Student: What surface does this 71-residue minibinder cover on its target, the HTH-type transcriptional regulator CmtR? Here are the sequences.

Target: MARLGKALADPTRCRILIALLEGPEYPARLAERLDLTRSNVSNHLACLRGCGLVVGVGEGRQTRYEIADRRLARAIDDLLGVVLAVDSGAPCLDDEPGGAC

Starting binder: NNMSKKELRELRRYFRKHPRAERAFLRALPVLLRDGRREGWSSPKELFEVAQGAGMFALFIIRGAKARYNQ

The two are predicted to dock like this:
């Protein structure tokens, strides 16, 4: 359990998790998309798998990774939404201290 | 990888300015904590570490967004 908190507290693992919100992906493709080495990505995926954040699904000679379940994916998406909530331009918060928006 | 006092103040200041961001963070936290309980852990230290990890994740996203915007 301490592993889950530590897994979240790494900027490279953040980038991998955000990429997996878009859908399942192969380690080689993640390495290309994120400009990381294949071994670096594999090490981070092993950490994420070990703490239960991702699962690997074998597809012939390759393994495709995805976020372990929908609730976790929604939680990660909500964390990403910290920025998107700002970018959605909620002018409704401008005049009401403690407003519900 | 523990949040420093300075990092906590940065995150609290951000949430004070952006209440919708705070609500998004608070929606995510119970899900992460429930996953930990499902695996049978009960240590208050482990609960605290999950909350800190989520906070660091949010802070990395905030800082990353600022860096991209300034490029």
């Amino acid at each position: 359990m301490a592993r889950l908190g530590k897994a979240l507290a790494d900027p490279t693992r953040c980038r991998i998790l955000i990429a997996l919100l878009e859908g399942p992906e192969y380690p080689a493709r993640l390495a290309e998309r994120l400009d990381l080495t294949r071994s670096n990505v594999s090490n981070h995926l092993a950490c994420l798998r070990g703490c239960g954040l991702v699962v690997g699904v074998g597809e012939g000679r390759q393994t495709r990774y995805e976020i372990a379940d929908r609730r976790l994916a929604r939680a990660i998406d909500d964390l990403l939404g910290v920025v998107l909530a700002v970018d959605s331009g909620a002018p409704c918060l401008d005049d009401e201290p403690g407003g519900a928006c | 990888n523990n949040m420093s006092k300075k990092e906590l103040r940065e995150l609290r200041r951000y949430f004070r300015k952006h209440p919708r961001a705070e609500r998004a963070f608070l929606r995510a936290l119970p899900v992460l904590l429930r996953d930990g309980r499902r695996e049978g852990w009960s240590s208050p230290k482990e609960l605290f570490e999950v909350a800190q990890g989520a906070g660091m994740f949010a802070l990395f996203i905030i800082r990353g967004a600022k860096a991209r915007y300034n490029q």

Tutor: It covers a largely hydrophobic, helical surface with charged edges, formed by the target's N-terminal region and a stretch much later in the chain. All structures and outcomes here are computed predictions, with no measurements behind them.

Student: How does the binder swap Y69R change binding?

Tutor: It erodes predicted binding, so the start remains the parent, our best design so far. Tyr69, in the binder's third helix, has no steady partner, and the mutant cannot be placed reliably. The contacts don't explain the loss.

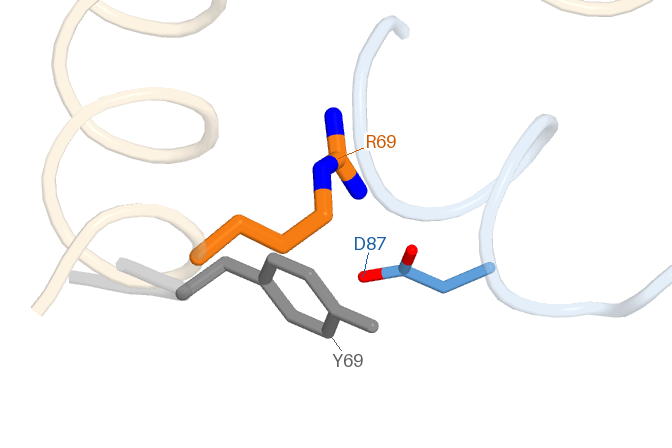
Y69R overlaid on the parent's pose near target Asp87, with the old side chain gray, the new one orange and target residues blue. Here and below, any dashes link polar atoms that lie close in one sampled model; the description keeps to bonds found in a majority of the models.

Student: Where does F25L with V31L land relative to the parent?

Tutor: Below it, by prediction. In the binder's second helix, Phe25 rests on target Leu79, and Val31 on target Arg71 and Ala75. The mutant's pose is uncertain. Both swaps stay hydrophobic, so shape may matter at one or both sites.

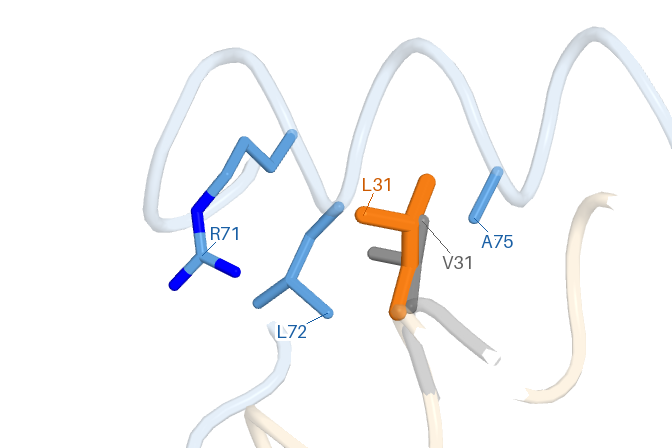
V31L overlaid on the parent's pose beside target Arg71, Leu72 and Ala75.

Student: Does A28Y with R38K weaken or strengthen binding?

Tutor: It weakens modelled binding and leaves no dependable pose. Binder Ala28 sits against target Ala75 and Leu79, where a rigid tyrosine ring may not fit. Lysine also preserves the positive charge that binder Arg38 holds near target Arg71.

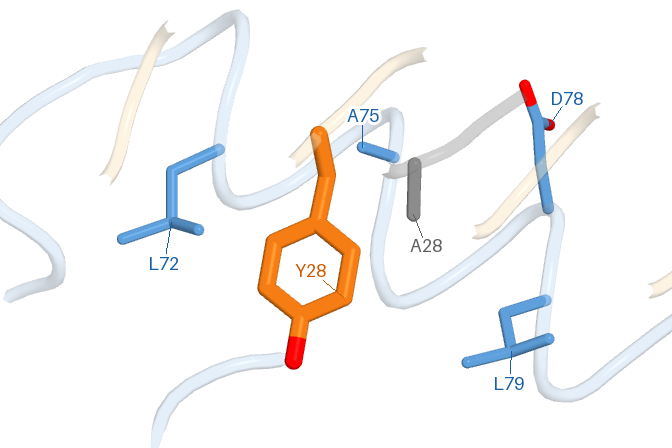
A28Y among target Leu72, Ala75, Asp78 and Leu79.

Student: Would F57Y make the binder better?

Tutor: Probably not; the prediction is worse. Phe57, in the binder's third helix, nestles among target Leu8, Cys14, Leu17 and Leu79. The mutant has no clear placement, perhaps because burying a hydroxyl in this oily patch is costly.

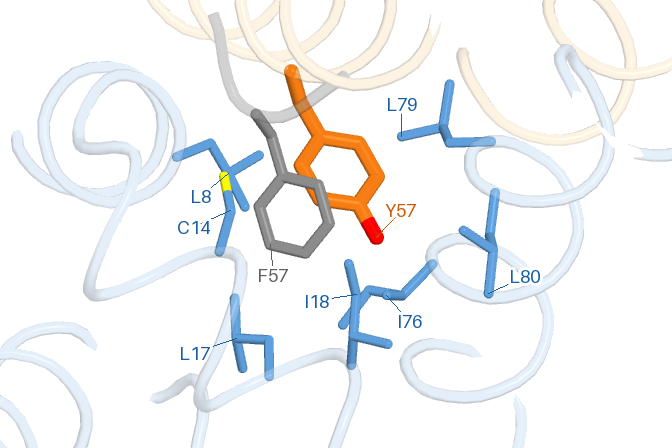
F57Y with target Leu8, Cys14, Leu17 and Leu79.

Student: What do Y14W and E46D do together?

Tutor: They erode predicted binding. Binder Tyr14 touches target Val82 and Val86 and hydrogen-bonds to the Val82 backbone, while binder Glu46 meets target Met1. Losing the hydroxyl or shortening the acid could hurt, though the new pose is too doubtful to tell.

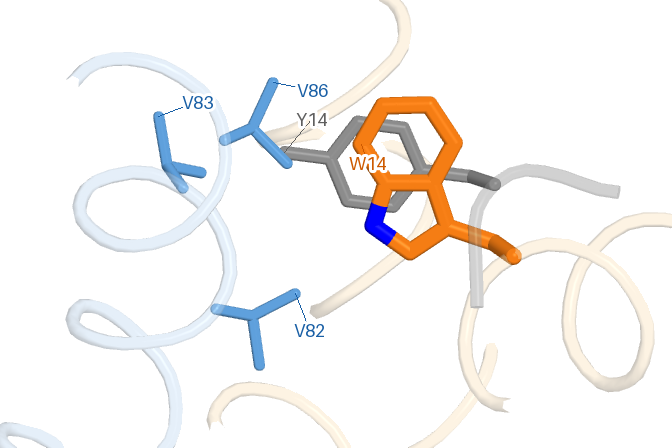
Y14W beside target Val82, Val83 and Val86.

Student: Where does the mutant with V31E and W41E land?

Tutor: Above the parent in the predictions, so both swaps carry forward. In the binder's loop, Trp41 only leans on target Met1, whereas Glu41 lies against target Ala2 and Arg3 and hydrogen-bonds to the backbone of Arg3 and Leu4. A carboxylate suits the free backbone NH groups at the start of a helix. Binder Glu31 gives up valine's contact with target Ala75 but puts a negative charge beside target Arg71. Either swap could supply the gain.

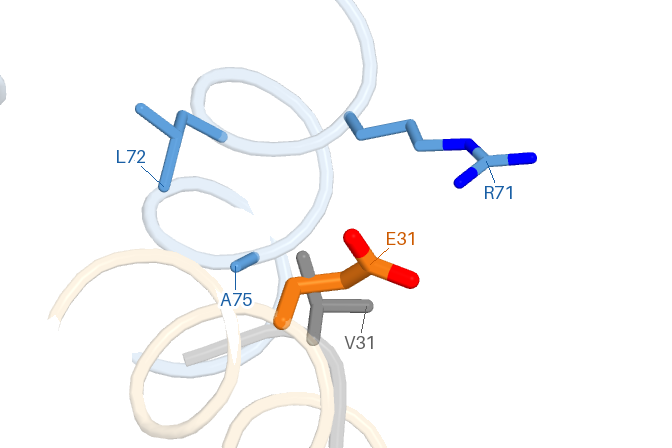
V31E beside target Arg71, Leu72 and Ala75.

Student: Does R27L with E41Y weaken or strengthen binding?

Tutor: It weakens predicted binding greatly, with no trustworthy pose. Leucine cannot keep binder Arg27's salt bridge to target Asp78, and tyrosine lacks the carboxylate that engages the backbone of target Arg3 and Leu4. Both losses may count.

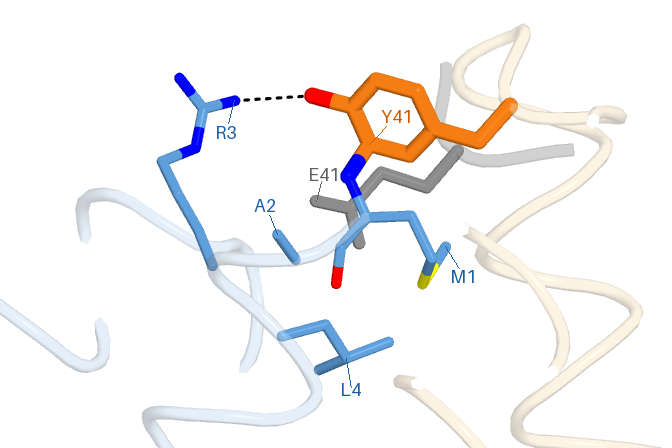
E41Y near target Met1, Ala2, Arg3 and Leu4.

Student: Would D35I with Y69R make the binder better?

Tutor: Probably, yes; it is predicted to be far better and becomes the parent. Binder Asp35 lies against target Leu72, an awkward neighbour for a charge. Ile35 reaches target Leu4 and Gly52, plausibly a better match for this nonpolar area. Binder Arg69, unlike the tyrosine, contacts target Asp87 and hydrogen-bonds to its backbone. Y69R alone hurts the starting design, so its value may depend on the surrounding sequence, and no mutant isolates D35I.

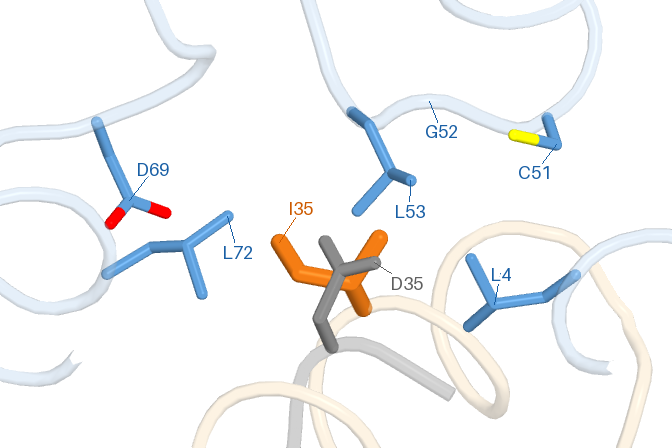
D35I among target Leu4, Gly52, Leu53 and Leu72.

Student: How do R34N and E41K change binding?

Tutor: They sharply erode computed binding and leave the pose unresolved. Binder Arg34, although close to the positive target Arg71, forms a salt bridge with target Asp69 that asparagine cannot make. Binder Lys41 cannot accept glutamate's hydrogen bond from the target Leu4 backbone.

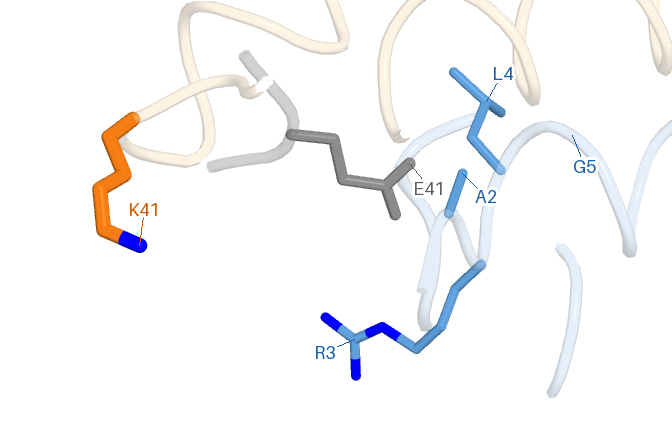
E41K overlaid on the parent's pose near target Ala2, Arg3, Leu4 and Gly5.

Student: Where does A24H land?

Tutor: Far below the parent, as modelled. Binder Ala24 fits against target Asp78, Leu79 and Val82. Histidine touches target Gly81 instead, and binder Glu31 and Leu32 both lose target Leu72. The ring probably needs more room than these closely spaced helices allow.

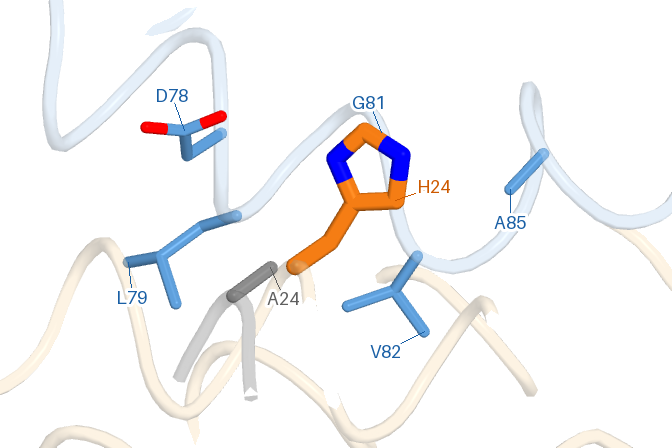
A24H with target Asp78, Leu79, Gly81 and Val82.

Student: Does R20D weaken or strengthen binding?

Tutor: It weakens predicted binding a great deal. Binder Arg20 only grazes target Val82, Ala100 and Cys101, and aspartate just brushes target Ala85, which explains little. Farther along, binder Arg27 loses its salt bridge to target Asp78 and binder Ala24 loses target Leu79, so the charge reversal may shift the helix.

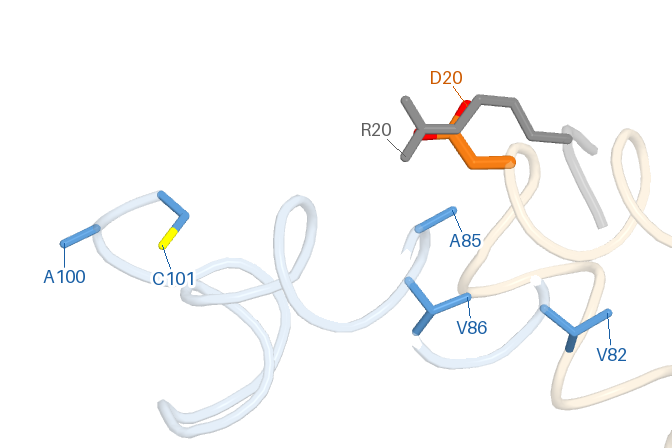
R20D near target Val82, Ala85, Ala100 and Cys101.

Student: Would A21M with G53K improve the binder?

Tutor: Probably not; it looks far worse in the prediction, with no settled placement. Binder Ala21 lightly touches target Leu79, Val82 and Val83, and binder Gly53 skims target Gly5, Leu8 and Ala9. These small residues may mark gaps too narrow for long side chains.

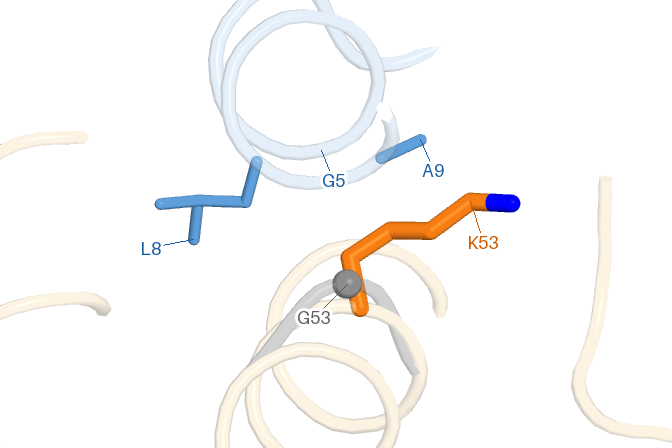
G53K facing target Gly5, Leu8 and Ala9.

Student: What is the effect of E31D with L32W?

Tutor: Expected binding falls steeply, and the pose becomes unreliable. In the parent, Glu31 forms a salt bridge with target Arg71, and Leu32 fits against target Leu8 and Leu72. Aspartate may fall short of its partner, tryptophan may crowd its site, or both.

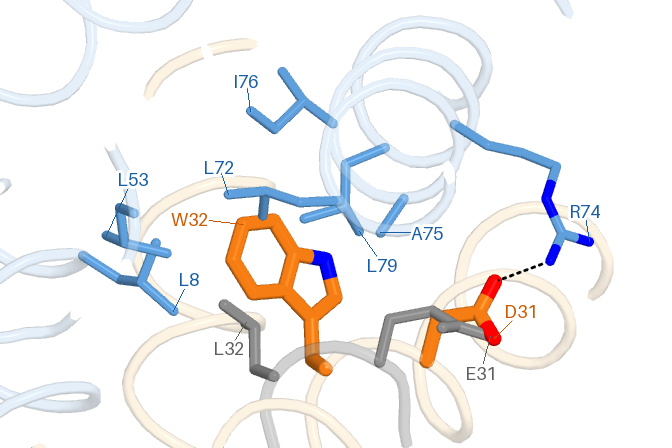
L32W and E31D with target Leu8, Leu53, Leu72 and Ala75.

Student: Where does E39G with E49A land?

Tutor: Far below the parent, by prediction. Binder Glu39 rests on target Cys51 and Gly52, while glycine holds neither and may also loosen the second helix. Binder position 49 merely grazes target Gly5 before and after. That points toward E39G without clearing E49A.

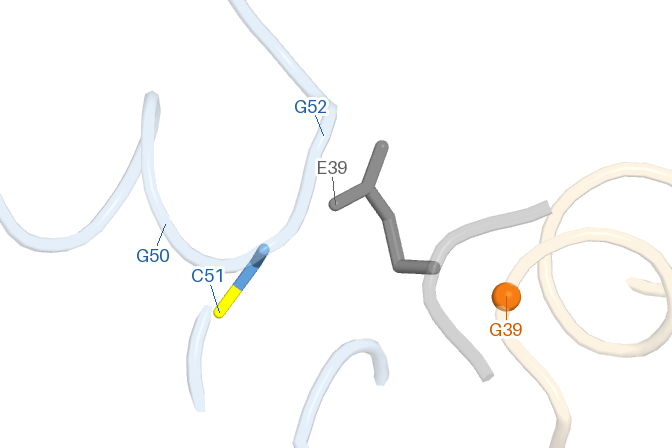
E39G beside target Gly50, Cys51 and Gly52.

Student: Does L32V with E41R weaken or strengthen binding?

Tutor: It weakens modelled binding severely, and no convincing pose emerges. Valine has less reach than leucine toward target Leu8 and Leu72. Arginine replaces the acid at the target Leu4 backbone and could be repelled by target Arg3.

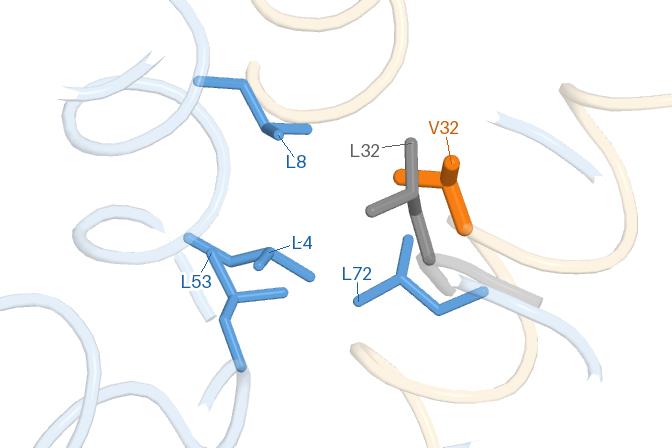
L32V among target Leu4, Leu8, Leu53 and Leu72.

Student: Would A28L make the binder better?

Tutor: Probably, yes; predicted binding improves, and this mutant becomes the parent. Binder Leu28 touches target Ala75, as alanine does. Elsewhere, binder Leu32 gains target Leu4 and binder Ile35 gains target Leu72, although some contacts go, including binder Arg27's salt bridge to target Asp78. Leucine may fill the hydrophobic seam more snugly, where the larger, more polar tyrosine may not.

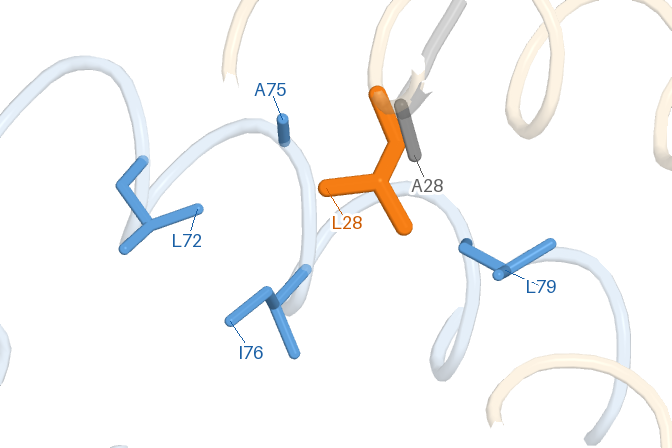
A28L with target Leu72, Ala75, Ile76 and Leu79.

Student: How do R13Y and Y14V change binding?

Tutor: They erode predicted binding. In the binder's first helix, position 13 has no lasting target contact either way, and valine loses Tyr14's light touch on target Val83 and Val86. So small a change hardly explains the drop.

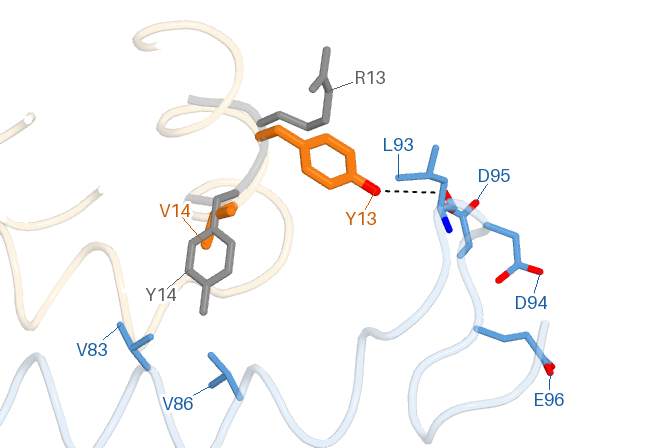
R13Y and Y14V with target Val83, Val86 and Leu93 through Glu96.

Student: Where does R13E with E39K land?

Tutor: On par in the predictions, so the parent stays. Binder position 13 still has no steady partner, and Lys39 lies on target Cys51 and Gly52 just as glutamate does. Having a side chain there seems to matter more than its charge.

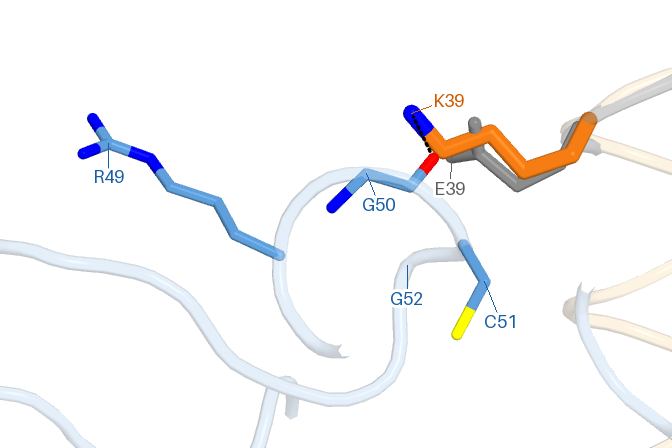
E39K beside target Arg49, Gly50, Cys51 and Gly52.

Student: Which design comes out best overall?

Tutor: The one carrying A28L, V31E, D35I, W41E and Y69R. Its interface is confidently predicted, and it ranks far above the start.

Its sequence is: NNMSKKELRELRRYFRKHPRAERAFLRLLPELLRIGRREGESSPKELFEVAQGAGMFALFIIRGAKARRNQ

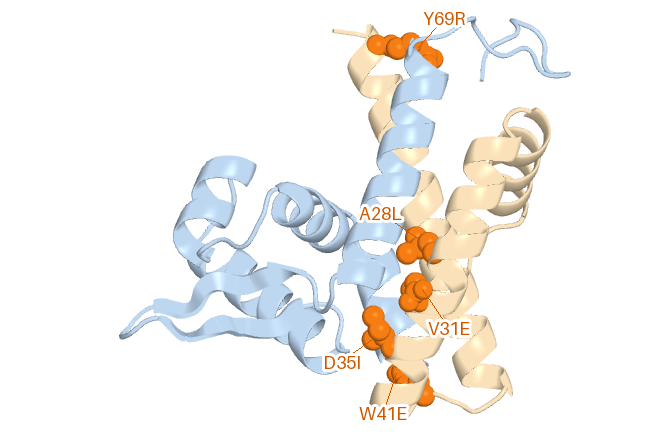
The whole final complex, with the target pale blue, the binder pale orange and side chains that differ from the start as orange spheres.

Student: So what does this target want from a binder?

Tutor: The predictions favor a hydrophobic centre. From the binder's second helix, Leu28 meets target Ala75, while Leu32 and Ile35 together cover target Leu4, Leu8 and Leu72. From its third, Phe57 and Phe60 lie around target Cys14 and Ile18, and Ile61 meets target Leu79, Leu80 and Val83.

Around that centre they favor matched polar groups on the binder: Glu41 at the backbone of target Arg3 and Leu4, Glu31 opposite target Arg71, and Arg34 opposite target Asp69. Binder Arg69 reaches target Asp87 in this design, and binder position 39 appears to accept a long side chain of either charge.

They disfavor a hydroxyl on binder Phe57, a bulky ring in place of Ala24 and an acid in place of Arg20. Paired swaps give less certain warnings against replacing binder Glu41 with an aromatic or positive residue, resizing Leu32, putting glycine at 39, or enlarging Ala21 and Gly53.